The target is the fungal protein HRI1, or possibly one domain of it: MVLVKRICPPERRKATIAVTAKPSSPTLSVSSQQQPEQFQLRISLRIAETTRPGQAITICTDGTVFAPSDPEDDGEFDTLARGTASLTSTADPKNRHINLGHFLIHRARRNPPPPADLKERLSTHLLTIPAEGEVEVAHDLPLSRVFLHEGRLKAEDVVGETWSLELNDGFVGTTWWCWGDLNGELKEKRLSDWHEGMRPEIMPKPDLGSEWVLGCNPVELVFENRTEDSTFQFVE

The starting design is a 78-residue minibinder: SGMTDAEKEALIQEIVADIKSNPKKMKLWRYLAEYDSYKEANYLATRVLKKVPGVKYDDIEDIVFRMADRLEAYAASQ

Backbone model:
């Protein structure tokens, strides 16, 4: 599934989020015992332009490359499995690439509606992008994860090669956002799953008390993938 | 090329026991099983991948479905 990527005219944009991806190390050892720290895909989010200087922005990360990847601490699932990022050979970018995920285990069931308050959804993760500076999310990329879905290339085939980390633009965005900081003005608020972009005939605007915050229109928050020179070398 | 049934069963027992013994993990699994079966399957798959990073797709799918069935049976018995 791909996020809706609609052109938003400049006059309608509420903010622009600059997104950059980098490897956690300039090298990834093909021997897991030779890698002193866990190799990671690190993704930085920063408010680059905004109609409300000094205000943070909170987004829902579900279905995006920003969703947390450490299930033991937070109960997350591996968002890379959806194909949200990939690796590409710098020497042969058209023919040598590694998709970090293609498998999606499908367990078809009819599920009832989840809780309306996003904070009560145990599988939903919200991320605050600060008014100043940036926030970083990280995805573990152990060697076995890198080649999990790869049927043609093996670790020994890539030793010495320089590769780049690439985000799939279709997963660089959000389906829900609002102004504010989860640890500040949003701390005592409930966050409605409704947002201003929803069609009234499908999901009418709820009549909720002042303790609720409604989502802004997702198309008015523009995400720009500004990743450049996100390279690393496979080594012994 | 693949995991034996004994290896799969041992892994299933280990991960299921860990989830059953941890109230936060059990609560999350119950939520996913109720509201988001797609995320439930991938929640379980992530735990398999952390223990057996090189697991093949057919093996991990089999393991995940068996884990889910075992957790459902356990939940129904409570």
């Amino acid at each position: 599934m791909v996020l809706v990527k609609r052109i938003c005219p400049p006059e309608r944009r509420k903010a622009t989020i600059a997104v950059t991806a980098k490897p956690s190390s300039p090298t990834l050892s093909v021997s897991s015992q030779q890698q002193p720290e866990q190799f990671q895909l690190r993704i930085s989010l920063r408010i680059a332009e905004t109609t409300r200087p000094g205000q943070a922005i909170t987004i829902c990360t579900d279905g995006t490359v920003f969703a947390p990847s450490d299930p033991e601490d937070d109960g997350e699932f591996d968002t890379l499995a959806r194909g949200t990022a990939s690796l590409t050979s710098t020497a042969d970018p058209k023919n040598r690439h590694i998709n970090l995920g293609h498998f999606l285990i499908h367990r078809a069931r009819r599920n009832p509606p989840p809780p309306a308050d996003l904070k009560e959804r145990l599988s939903t993760h919200l991320l605050t992008i600060p008014a100043e500076g940036e926030v970083e999310v990280a995805h573990d990329l152990p060697l076995s994860r890198v080649f999990l879905h790869e049927g043609r290339l093996k670790a020994e085939d890539v030793v010495g090669e320089t590769w780049s980390l690439e985000l799939n633009d279709g997963f660089v965005g959000t389906t829900w956002w609002c102004w504010g900081d989860l640890n500040g003005e949003l701390k005592e608020k409930r966050l409605s799953d409704w947002h201003e972009g929803m069609r009234p005939e499908i999901m009418p605007k709820p009549d909720l008390g002042s303790e609720w915050v409604l989502g802004c229109n997702p198309v008015e928050l523009v995400f720009e993938n500004r990743t450049e020179d996100s390279t690393f070398q496979f080594v012994e | 090329s693949g995991m034996t049934d004994a290896e799969k069963e041992a892994l299933i027992q280990e991960i299921v026991a860990d989830i059953k013994s941890n109230p936060k993990k059990m609560k999350l699994w119950r939520y996913l099983a109720e509201y988001d079966s797609y995320k439930e399957a991938n929640y379980l798959a992530t735990r398999v991948l952390k223990k057996v990073p090189g697991v093949k797709y057919d093996d991990i799918e089999d393991i995940v479905f068996r884990m889910a069935d075992r957790l459902e049976a356990y939940a129904a018995s409570q």

The site is almost all loops. The target offers an acidic stretch from D70 to D78, a hydrophobic run at F103–I105, the basic pair R107 and R109, and a proline run at P112–P115, with L122 and S123 nearby. The binder meets these with helices 2, 3 and 4.

All structures and outcomes here come from computation rather than measurement. Each design is compared with the parent sequence, meaning the best one so far, and every swap is on the binder.

### Design 1: L32N, K50R

Basically, L32N with K50R pushes predicted binding upward. On helix 2, L32 only rests against target S123, whereas N32 hydrogen-bonds to it. On helix 3, K50 pairs with target D70, while R50 pairs with target D78 and bonds to the S69 backbone, despite sitting near the target's R145. Better polar matching may explain the gain, though neither swap is isolated. Both carry forward.

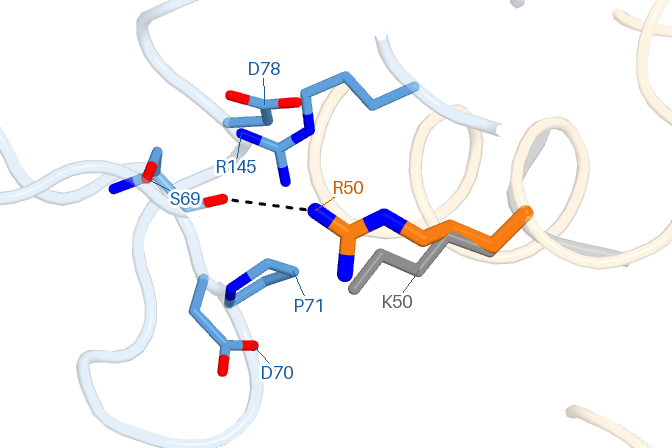
K50R near target S69, D70, D78 and R145, with the old binder laid onto the new pose, the old side chain gray, the new one orange and target residues blue. Here and below, any dashes link polar atoms that lie close in one sampled model; the text follows the consensus of the predictions, so the two can differ.

### Design 2: L28V, S37N, F65Y

Predicted binding deteriorates after L28V, S37N and F65Y. The shorter V28 keeps target G75 but no longer reaches L122. Early in helix 3, N37 bonds to the target backbone at R109 instead of R107 and gives up a backbone hydrogen bond with N111. Y65 trades packing against target I105 for a bond to the H106 backbone. Lost hydrophobic contact may be part of the cost. The parent sequence stays.

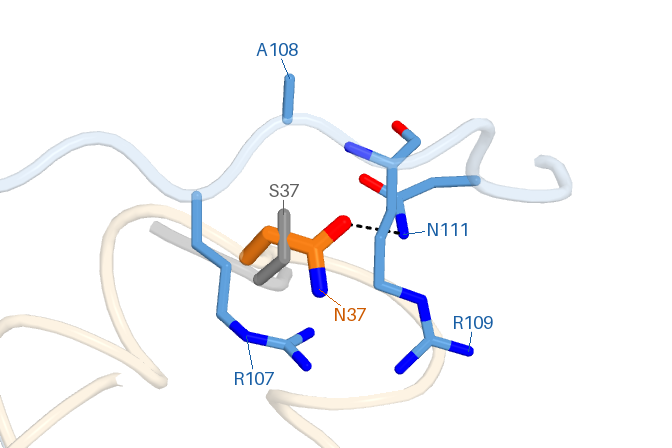
S37N beside target R107, A108, R109 and N111.

### Design 3: N32S, K39M, R47K

If N32S, K39M and R47K were made, binding would be expected to suffer badly. Binder K39 forms salt bridges with target D62 and E76 and bonds to the S123 backbone; neutral methionine keeps only the contact with target F77. S32 also lets go of target S123, and position 47 switches its salt bridge from target E72 to D73. Losing the charge at 39 is a reasonable suspect, but the swaps can't be separated. None is kept.

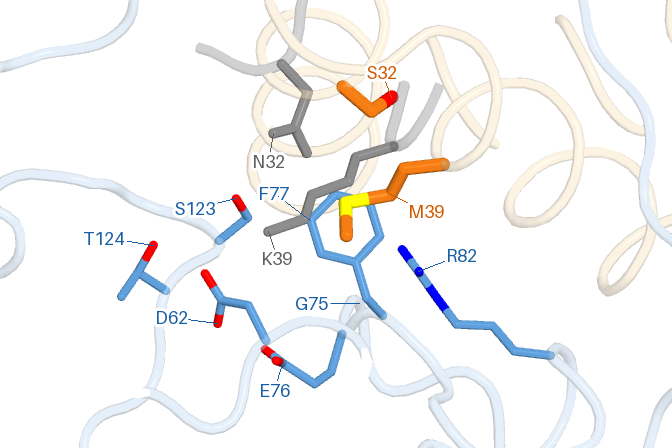
K39M and N32S among target D62, E76, F77 and S123.

### Design 4: L28V, Y35M, N42I

The modelled interface after L28V, Y35M and N42I is plausibly far less stable. The binder can't be placed reliably, so only the old contacts offer clues. Binder Y35 lies along target P112–P115, and aromatic rings stack well on prolines. Binder N42 bonds to the target's I105 backbone, which an isoleucine side chain cannot do, and L28 reaches target L122. Any of these could matter, and the swaps are dropped.

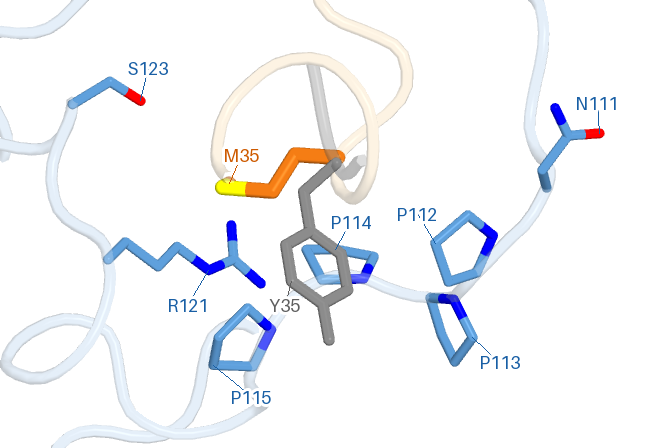
Y35M against target N111 and P112–P115.

### Design 5: Y31W, Y38D, F65H

Basically, Y31W, Y38D and F65H leave predicted binding about where it is. W31 retains tyrosine's packing against target P115, R121 and L122 and hydrogen-bonds to S123. D38 exchanges contact with target F77 for a bond to the R107 backbone, while H65 leaves target I105 and bonds to H106 and R107. Binder R47 and R50 lose salt bridges, so gains and losses may cancel. The parent sequence stands.

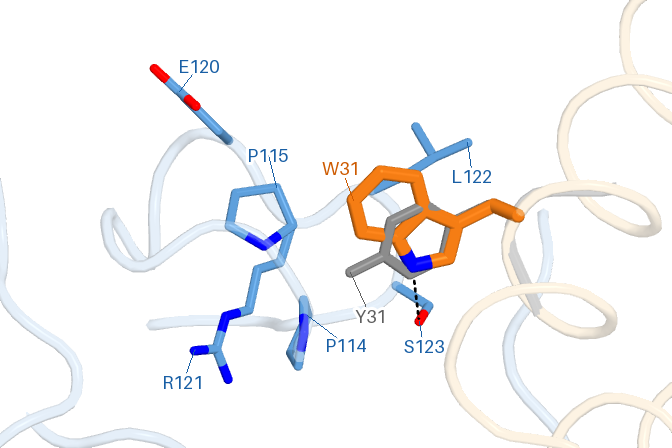
Y31W beside target P115, R121, L122 and S123.

### Design 6: D36H, R50D, A68Q

Computed binding deteriorates sharply after D36H, R50D and A68Q, and no dependable binding mode emerges. In the parent sequence, D36 and A68 only graze target N111 and R107, respectively, whereas R50 pairs with target D78. An aspartate facing that acidic loop would probably be repelled, although the other swaps may contribute. Nothing carries forward.

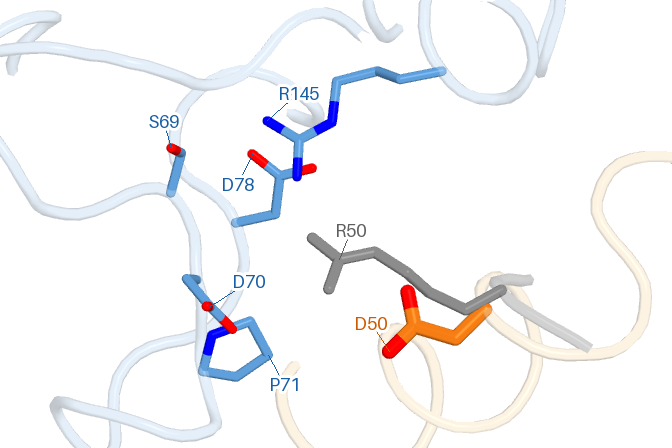
R50D laid onto the parent sequence's pose, near target D70, D78 and R145.

### Design 7: S37D, A45Y, R50D

With S37D, A45Y and R50D, binding is predicted to be severely compromised. The new contacts are too uncertain to read. S37D puts a charge where serine bonds to target R107 and N111, A45Y adds bulk near target I105, and R50D again points an acid toward the acidic loop. The repeat strengthens the suspicion about D50 without proving it. The parent sequence is unchanged.

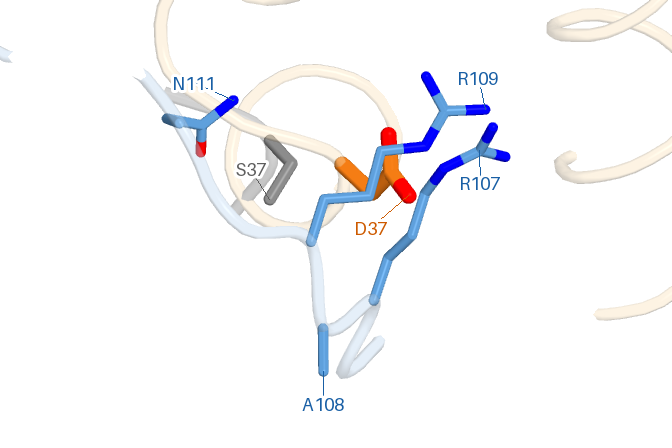
S37D laid onto the parent sequence's pose, near target R107, R109 and N111.

### Design 8: A45Y, R50K, I60A

The modelled interface after A45Y, R50K and I60A is plausibly more stable. In the middle of helix 3, A45 hardly reaches target I105, but Y45 sits against both L104 and I105. The other swaps shed contacts: K50 loses arginine's bonds to target S69 and D78, and A60 leaves target F103. Covering the hydrophobic run from position 45 is the likeliest benefit, though that is an inference. All three swaps join the parent sequence.

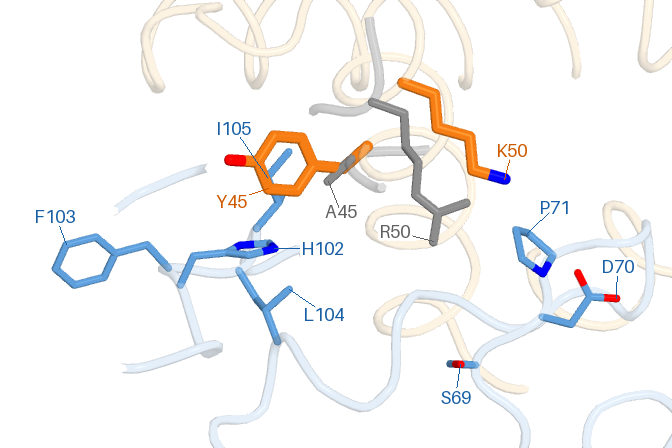
R50K and A45Y with target S69–P71 and H102–I105.

### Design 9: L28E, Y43W, F65N

Basically, L28E, Y43W and F65N push predicted binding steeply downward. L28 touches target G75 and L122, but E28 finds no lasting partner. N65 hydrogen-bonds to target R107 while giving up phenylalanine's packing on I105 and R107, and W43 meets target G75 just as tyrosine does. Binder N32 also loses its bond to target S123. Making these hydrophobic positions polar may be the problem, and the set is discarded.

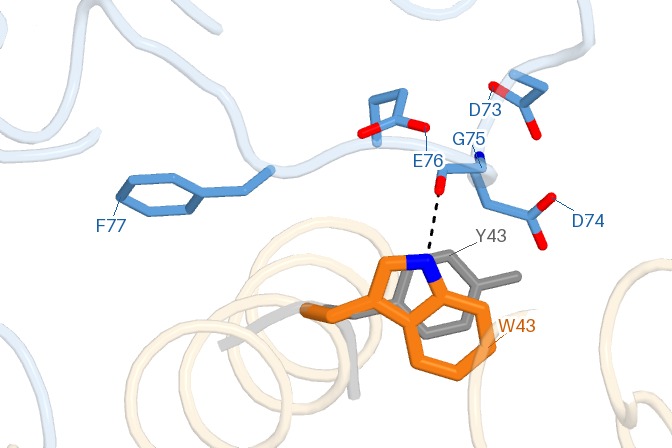
Y43W beside target D73–F77.

### Design 10: K24N, S37W

Predicted binding deteriorates greatly after K24N and S37W. On helix 2, N24 loses lysine's salt bridge to target D74. W37 leans on target R107, R109 and N111 but makes none of serine's hydrogen bonds. Extra bulk seems a poor substitute for these polar links, and neither swap is kept.

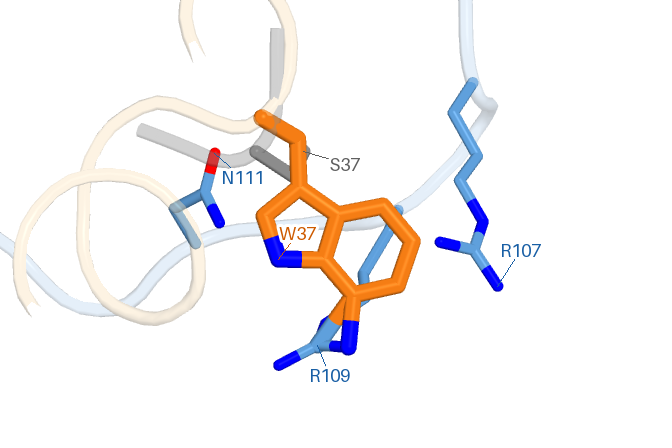
S37W among target R107, R109 and N111.

### Design 11: K27V, K39H, N42M

If K27V, K39H and N42M were made, binding would be expected to fall a long way. No trustworthy complex is predicted. In the parent sequence, K27 touches target L122, K39 pairs with target D62 and E76, and N42 bonds to the target's I105 backbone. Mostly neutral histidine would probably weaken those salt bridges, and methionine lacks asparagine's amide. These swaps are left behind.

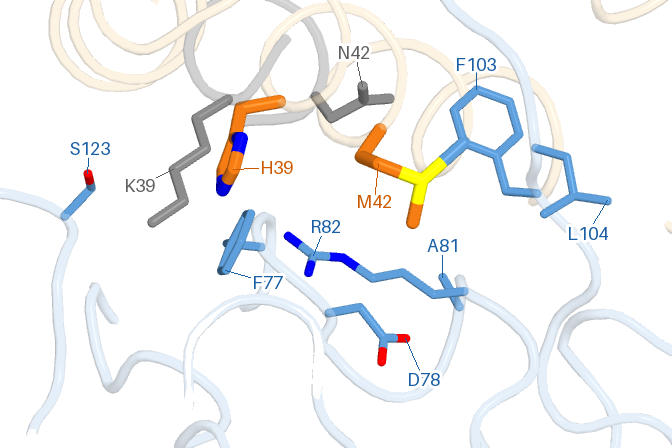
N42M and K39H near target F77, D78, L104 and S123.

### Design 12: Y31Q, Y35F, F65E

The computed interface after Y31Q, Y35F and F65E is plausibly much less stable, with the binder's placement unresolved. Y31Q removes the ring against target P115, R121 and L122, and F65E removes the one against target I105 and R107. Y35F keeps a ring for the target's prolines and looks milder, but its own effect is unknown. The parent sequence stays.

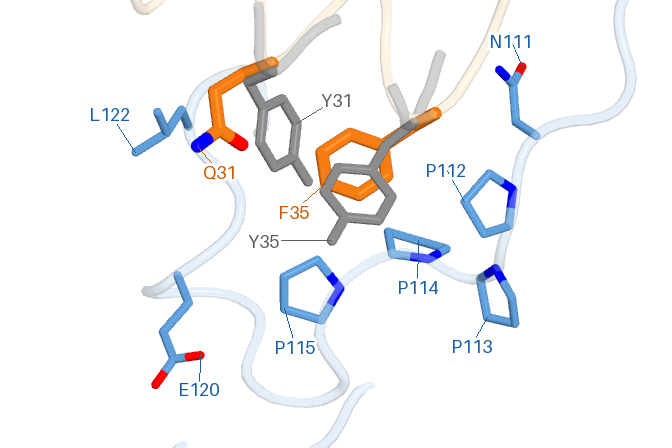
Y35F and Y31Q laid onto the parent sequence's pose, near target P112–P115 and L122.

### Design 13: Y43K, Y45Q, K50R

Basically, Y43K, Y45Q and K50R move predicted binding upward. Where Y43 only touches target G75, K43 forms salt bridges with target D70 and D73. Q45 still packs against target I105 and adds hydrogen bonds to H102 and the F103 and I105 backbones. R50 replaces a nearly idle lysine and bonds to the target backbone at D74 and G75.

Binder N42 loses its bond to target I105, but helix 3 appears better matched to both the acidic loop and the exposed backbone of the hydrophobic run. The swaps share the credit and all carry forward.

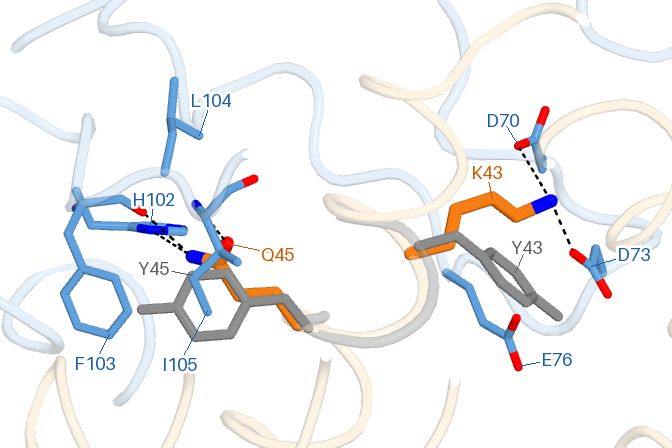
Y43K and Y45Q with target D70, D73, E76 and H102–I105.

### Design 14: Q45R, A68L

Modelled binding deteriorates markedly after Q45R and A68L, leaving no reliable structure to inspect. Arginine is longer than glutamine and its side chain only donates hydrogen bonds, so it may not reproduce the bonds to target H102, F103 and I105. On helix 4, leucine might crowd target R107, which A68 already touches. Neither swap is kept.

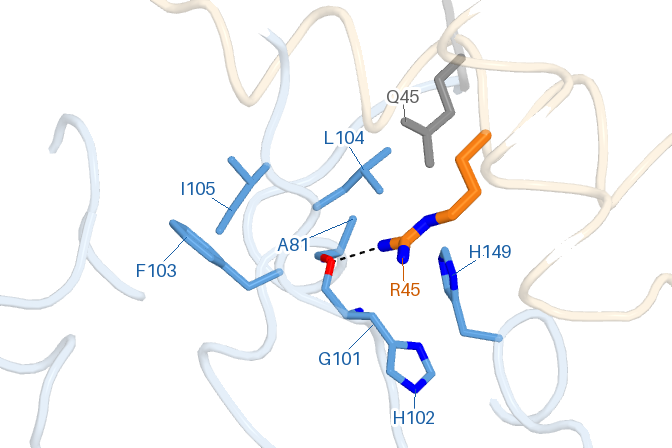
Q45R near target H102–I105 and H149.

### Design 15: Q45A, V55A

If Q45A and V55A were made, predicted binding would be heavily compromised. The docking is again uncertain. A45 lacks the amide that bonds to the target, yet earlier parent sequences manage with alanine there, so contacts don't fully explain the drop. V55, in a binder loop, only brushes target F103 but might support the binder's own fold. Both swaps are dropped.

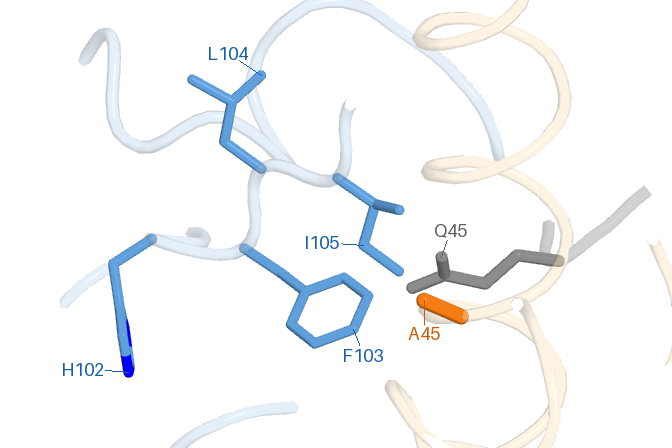
Q45A beside target H102–I105.

### The overall best and what the predictions favor

Design 13 is the best, with a confidently modelled interface and a predicted ranking far above the start. Its net swaps are L32N, Y43K, A45Q, K50R and I60A.

Its sequence is: SGMTDAEKEALIQEIVADIKSNPKKMKLWRYNAEYDSYKEANKLQTRVLRKVPGVKYDDAEDIVFRMADRLEAYAASQ

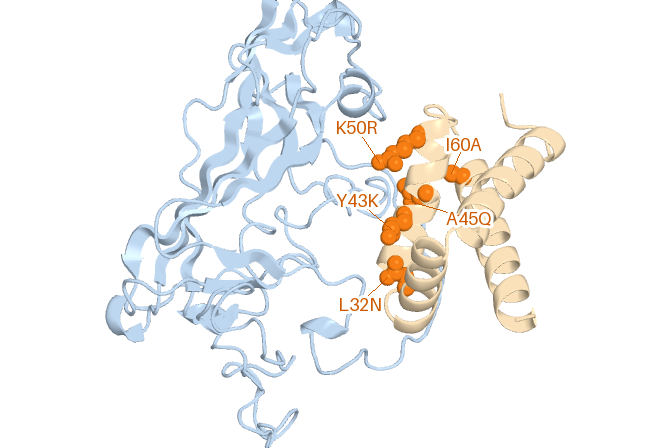
The whole final complex, with the target pale blue, the binder pale orange and side chains that differ from the start as orange spheres.

Since the swaps come in groups, preferences at single positions are inferences. On helix 3, the predictions favor positive side chains facing the target's acidic loop, at binder K39, K43, R47 and R50, supported by K24 and K25 on helix 2. They also favor neutral hydrogen bonders: a small S37 for target N111, N42 for the target backbone, and Q45 for target H102–I105.

On either side, they favor hydrophobic packing. Binder L28 and Y31 cover target L122, binder Y35 lies on the prolines, and binder F65 meets target I105 and R107. Other rings at 31 and 65 appear tolerable. Acids fit opposite target R107 and R109, where the binder has E40, D69 and E72.

The predictions argue against acids at binder 28 or 50, losing the charge at 39, larger residues at 37, hydrophobic replacements at 42, and stripping the rings from 31, 35 or 65.